Researcher: The target is an HTH domain-containing protein: MSPDERQAAIWDIVFQRNYETVPNLACELGVSTRTIYEDLSRMKGKYSIITMPGRYGGVYITYEPRSRHRYLTQTQEMTLRKIIPLQPMETQQILQSILDVFARKHS

The starting minibinder is: SDDDYEEYPENEPPLSPAGEEDLRASEFFFRQAERALARGDKALALRYFGQYVRYFKRSGAAYADTPALLRLVAQILA

This is the structural model for those sequences.
């Protein structure tokens, strides 16, 4: 299997599964993990993929939902503000971060 | 109340290379939150969602699919 054919196979696997580990790609394609890493390096810029390092890492396709909305609608914002105090503290902090990014800013 | 849910950016500047990397990382964490939800692990999904917002903010991107992210939040909290 040529490198180009193998890279297309990597793409097809990740696209259909939305995620895959490097060890599993290596196993399925009958190559070393080193070879998969070399393929991923060459695929960047040609394919919409990202490699996430570490314990939870792997190969992921990037969607580019470039721009739909800059801000939440007023209803979305008000609903979120209403539910936040009902949540545990850690959840409140994460939901508050949505407002920090997407709520309209007023002085 | 009207049909402008999809706001087109006026002169949105292109992201820096580091911003593009952060945006792609944010998309990775969004996917990880969806995968955790599919396994029923809402606590993990919430933590991945938090990383999504953090990296999106770092990227400098201004626009997102806000209905999709709110739908994900609703699923995590249900």
């Amino acid at each position: 299997m040529s490198p180009d054919e193998r890279q297309a196979a990597i793409w097809d696997i990740v696209f259909q599964r939305n995620y895959e580990t490097v060890p599993n790609l290596a196993c399925e394609l009958g190559v070393s993990t080193r070879t998969i890493y070399e393929d991923l390096s060459r695929m960047k810029g040609k394919y919409s993929i990202i490699t996430m390092p570490g314990r939870y890492g792997g190969v992921y396709i990037t969607y580019e939902p470039r721009s739909r909305h800059r801000y939440l609608t007023q209803t979305q914002e008000m609903t979120l503000r209403k539910i936040i105090p009902l949540q545990p503290m850690e959840t409140q902090q994460i939901l508050q971060s949505i407002l920090d990014v997407f709520a309209r800013k007023h002085s | 109340s009207d049909d402008d849910y999809e706001e087109y950016p006026e002169n949105e500047p292109p992201l820096s290379p580091a911003g593009e990397e952060d945006l792609r990382a944010s998309e990775f964490f969004f996917r990880q939150a969806e995968r955790a939800l599919a396994r029923g692990d809402k606590a993990l999904a919430l933590r991945y969602f938090g990383q999504y917002v953090r990296y999106f903010k770092r990227s400098g991107a201004a626009y997102a699919d806000t209905p999709a992210l709110l739908r994900l939040v609703a699923q995590i909290l249900a």

Modeller: All structures and outcomes here are computed predictions, with no experimental confirmation.

Researcher: Binder A64 makes a backbone hydrogen bond with target H69 and touches target F102, while binder L77 rests against target Q87. How does A64S/L77F rate?

Modeller: Harmful, the prediction says. The mutant has no reliable placement on the target, so its contacts are unknown, and neither mutation can be singled out.

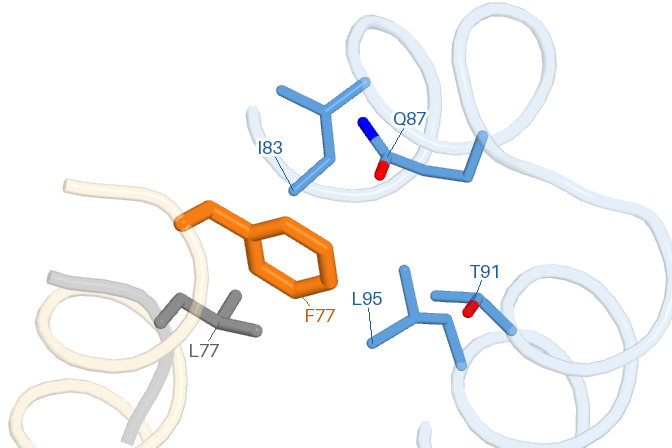
Binder L77F, with the old side chain gray, the new one orange, and target I83, Q87, T91 and L95 blue. These views use one predicted model apiece and draw its polar contacts as dashes; the text goes by what most predictions agree on, which may be fewer bonds.

Researcher: F56, in binder helix 2, lies against target V101 and F102. Is F56H a stronger or weaker candidate?

Modeller: Weaker, as modelled, with no dependable pose. Histidine is smaller and more polar, so it probably covers this hydrophobic patch poorly.

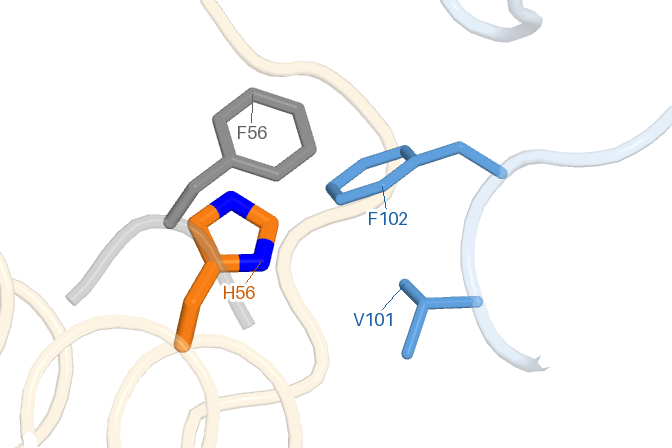
Binder F56H beside target V101 and F102.

Researcher: L46, on the same helix, touches target T91 and I94. If the incumbent acquires L46K, which way does binding move?

Modeller: Downward, in the prediction, and the placement is uncertain. Lysine likely brings a charge where the target favors nonpolar contact.

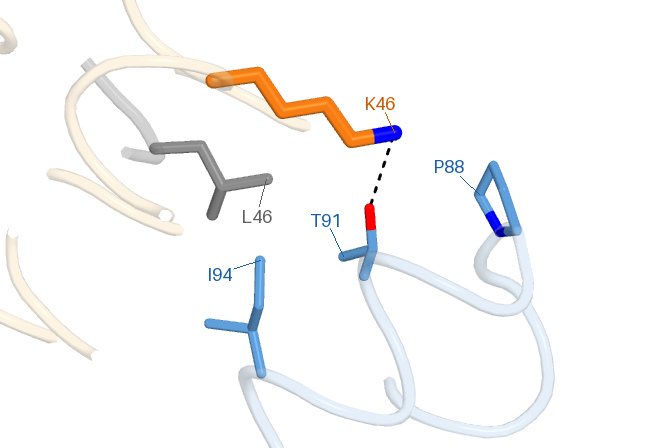
Binder L46K near target P88, T91 and I94.

Researcher: Binder V53, also in helix 2, meets target S97. True or false: V53S is predicted to bind less tightly.

Modeller: True. Serine forms a hydrogen bond to target S97, but that apparently cannot repay the loss of valine's nonpolar bulk.

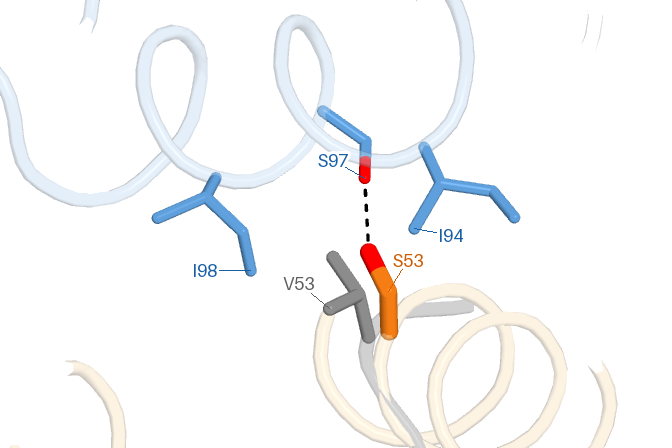
Binder V53S, overlaid in the new pose, with target I94, S97 and I98.

Researcher: E34, in binder helix 1, has no lasting target contact. Does binding rise after E34D?

Modeller: No, predicted binding stays flat. Aspartate also finds no steady partner, which may explain why. Elsewhere, binder E6 gains a salt bridge to target R104 and binder P9 meets target R68, without net benefit.

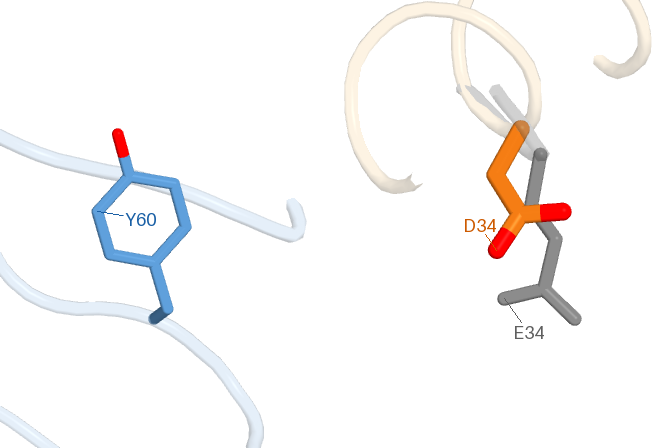
Binder E34D with target Y60.

Researcher: Binder A64 sits in a loop, pairing backbones with target H69 and touching target F102. How does binding shift, if at all, with A64T?

Modeller: It is expected to shift downward, and no trustworthy pose emerges. Together with the serine-containing mutant, this suggests little tolerance for added bulk or polarity here. The starting design remains the incumbent.

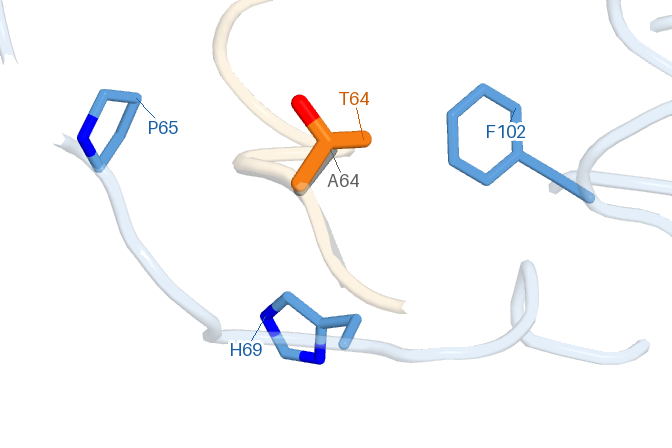
Binder A64T, overlaid on the earlier pose, with target P65, H69 and F102.

Researcher: P67, early in binder helix 3, leans on target H69. How do you rate P67H?

Modeller: Beneficial, by prediction, and it becomes the incumbent. Histidine only grazes target H69 and Q76, but the binder repositions, and its Y63 gains a backbone hydrogen bond to target R68. Removing proline's constraint may let the neighboring loop settle.

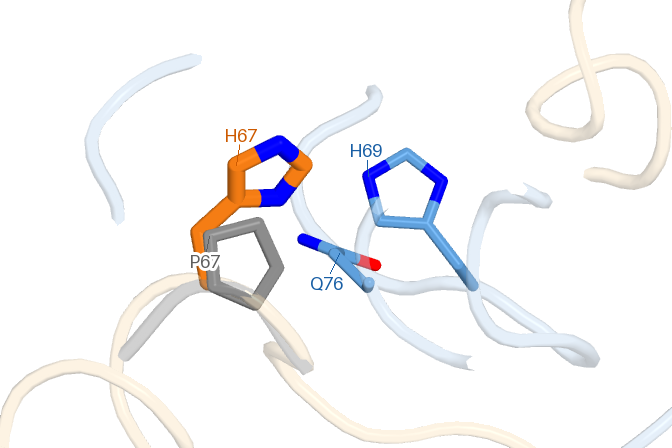
Binder P67H, overlaid in the new pose, with target H69 and Q76.

Researcher: Besides making that bond, binder Y63 lies along target R68, H69 and R70. Would Y63G be stronger or weaker?

Modeller: Weaker, as computed. The backbone bond survives, but the side-chain packing disappears, as does binder K57's salt bridge to target D100. The ring's broad surface probably matters, and glycine may loosen the loop.

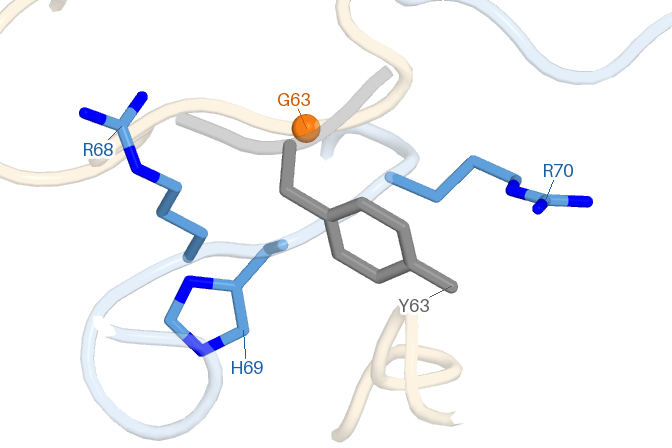
Binder Y63G, overlaid in the new pose, with target R68, H69 and R70.

Researcher: Binder A25, in helix 1, touches target Y56, and binder Y63 covers target R68 through R70. Where would A25Y/Y63L take binding?

Modeller: Far downward, in the prediction. Leucine keeps those neighbors but loses the backbone bond, and the new tyrosine has no stable partner. The pose changes, and the salt bridge to target D100 breaks. Either mutation, or both, could be responsible.

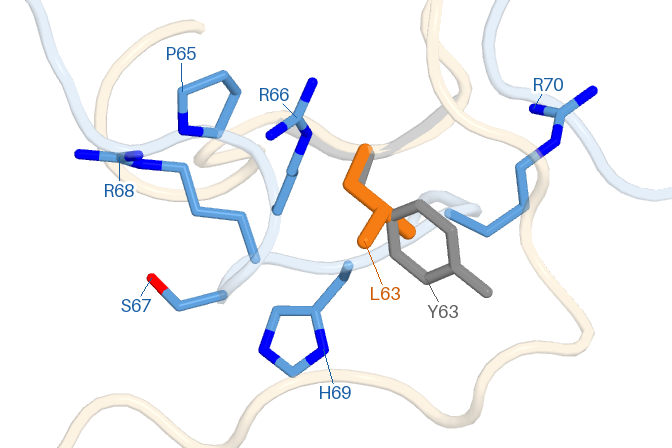
Binder Y63L, overlaid in the new pose, with target P65 through R70.

Researcher: F28, in binder helix 1, also contacts target Y56. True or false: F28Q lowers predicted affinity.

Modeller: False; it is roughly equal. Glutamine holds no consistent contact, the pose moves, and binder Y63 loses its backbone bond to target R68. The phenylalanine contact seems dispensable.

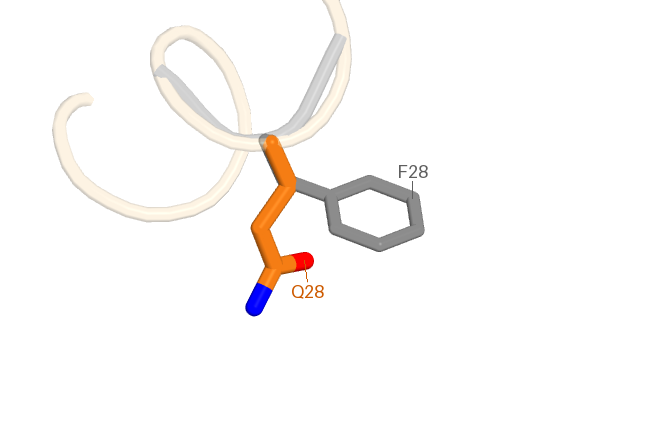
Binder F28Q, overlaid in the new pose, with no target residue near enough to draw.

Researcher: L69, in binder helix 3, only brushes target F102. Does binding rise after L69K?

Modeller: No, it is predicted to fall. Lysine finds no lasting partner, and the binder shifts. It gains contacts with target Y19 and L95, but its F49, K57 and T66 lose target I94, D100 and L72, respectively. A charge beside the hydrophobic patch probably disturbs the surrounding fit.

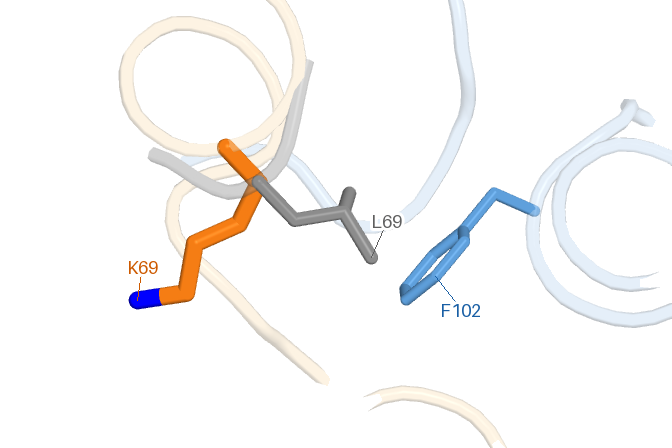
Binder L69K beside target F102.

Researcher: R31, in binder helix 1, touches target R17 and Y19 and hydrogen-bonds to their backbones, putting two positive arginines close together. Does R31N shift binding?

Modeller: Not appreciably, as modelled. Asparagine rests against target N18 and Y19, while binder F28 reaches target Y19 and binder D65 meets target S67. Reduced repulsion may offset the lost bonds.

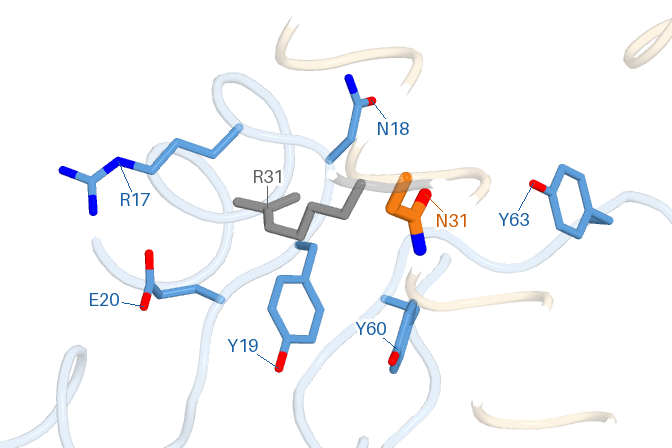
Binder R31N with target R17, N18, Y19 and their neighbors.

Researcher: K57, in binder helix 2, forms a salt bridge with target D100 and touches target V101. How does K57R rate?

Modeller: Neutral, by prediction. Arginine keeps both contacts and adds a hydrogen bond to target S97, so either positive side chain seems sufficient. The incumbent still carries only P67H.

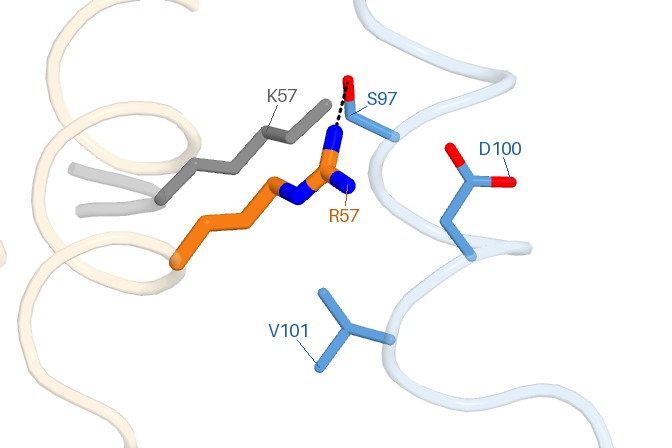
Binder K57R with target S97, D100 and V101.

Researcher: L70, in binder helix 3, sits against target L72 and Q76. Is L70M a stronger or weaker candidate?

Modeller: Stronger, as computed, and it is carried forward. In an adjusted pose, methionine keeps both contacts and reaches target L80. Its longer, flexible chain probably fills this hydrophobic site better.

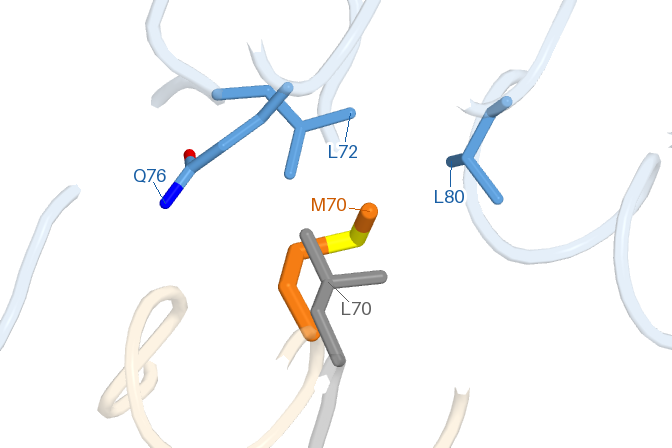
Binder L70M with target L72, Q76 and L80.

Researcher: R35, in binder helix 1, currently has no stable contact, while A62, in the binder's loop, touches target R70. If the incumbent acquires R35K/A62W, where does binding go?

Modeller: Probably nowhere; the prediction is flat, and the incumbent stays. The pose shifts, but lysine remains unengaged and tryptophan still meets just target R70, so its bulk apparently adds little.

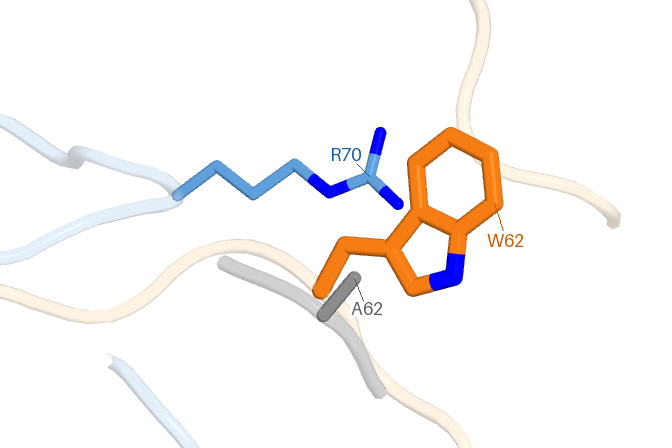
Binder A62W, overlaid in the new pose, with target R70.

Researcher: Take binder A62 again, against target R70. True or false: A62K is predicted to bind less tightly.

Modeller: False; modelled binding tightens, making this the incumbent. Lysine lies against target R70 despite their like charges, so the local contact does not explain the gain. Repositioning may contribute, as binder R24, A25 and F28 now meet target M52, Y56 and Y19, respectively.

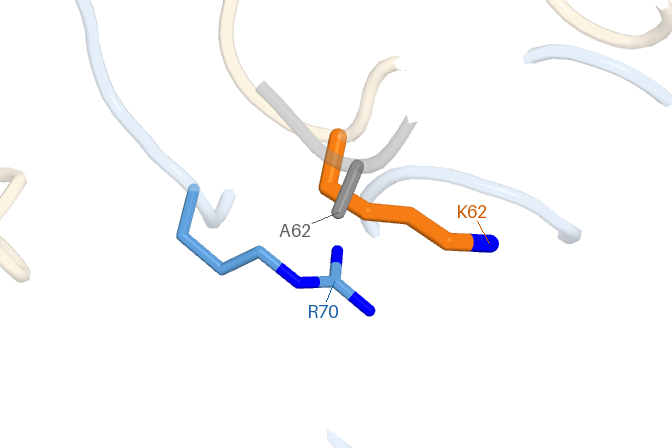
Binder A62K beside target R70.

Researcher: F49, in binder helix 2, contacts target I94 and I98, and binder H67 now hydrogen-bonds to target Q76. Does binding rise after F49V/H67D?

Modeller: Yes, it is predicted to rise, and both mutations are kept. Valine only skims the two isoleucines, while aspartate hydrogen-bonds to target H69 and Q76. Binder R47 gains a salt bridge to target E90, and binder V53 reaches target V101. Salt bridges to target R104 and D100 disappear, along with binder V73's contact with target L95. Aspartate plausibly suits this polar spot near the start of a helix, but neither mutation can be credited alone.

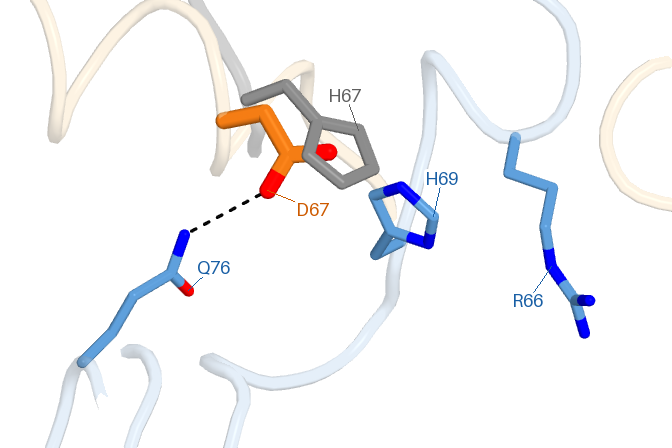
Binder H67D, overlaid in the new pose, with target R66, H69 and Q76.

Researcher: Which design is best overall?

Modeller: The one carrying F49V/A62K/P67D/L70M relative to the start. Its predicted binding is far better than the start's, and its interface is confidently modelled.

Its sequence is: SDDDYEEYPENEPPLSPAGEEDLRASEFFFRQAERALARGDKALALRYVGQYVRYFKRSGAKYADTDALMRLVAQILA

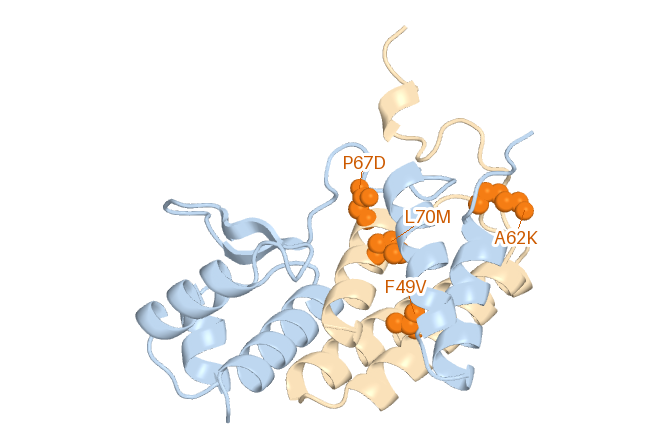
The final complex, with the target pale blue, the binder pale orange, and side chains differing from the start as orange spheres.

Researcher: What does this target want from a binder?

Modeller: The predictions favor a hydrophobic face against the target helix spanning T91 to F102: leucine at binder positions 46 and 69, valine at 53 and phenylalanine at 56. Methionine at 70 extends that coverage to target L80.

Along target R68 to R70, they favor tyrosine at binder position 63 and a small alanine at 64, whose backbone pairs with target H69. Binder position 62 prefers lysine, for unclear reasons. At 67, histidine outperforms proline, and aspartate does better still when accompanied by F49V.

They disfavor polar or charged replacements on the binder's hydrophobic face, stripping its Y63 side chain, or enlarging its A64. Binder positions 28, 31 and 34 tolerate the mutations tried, and 57 accepts either lysine or arginine.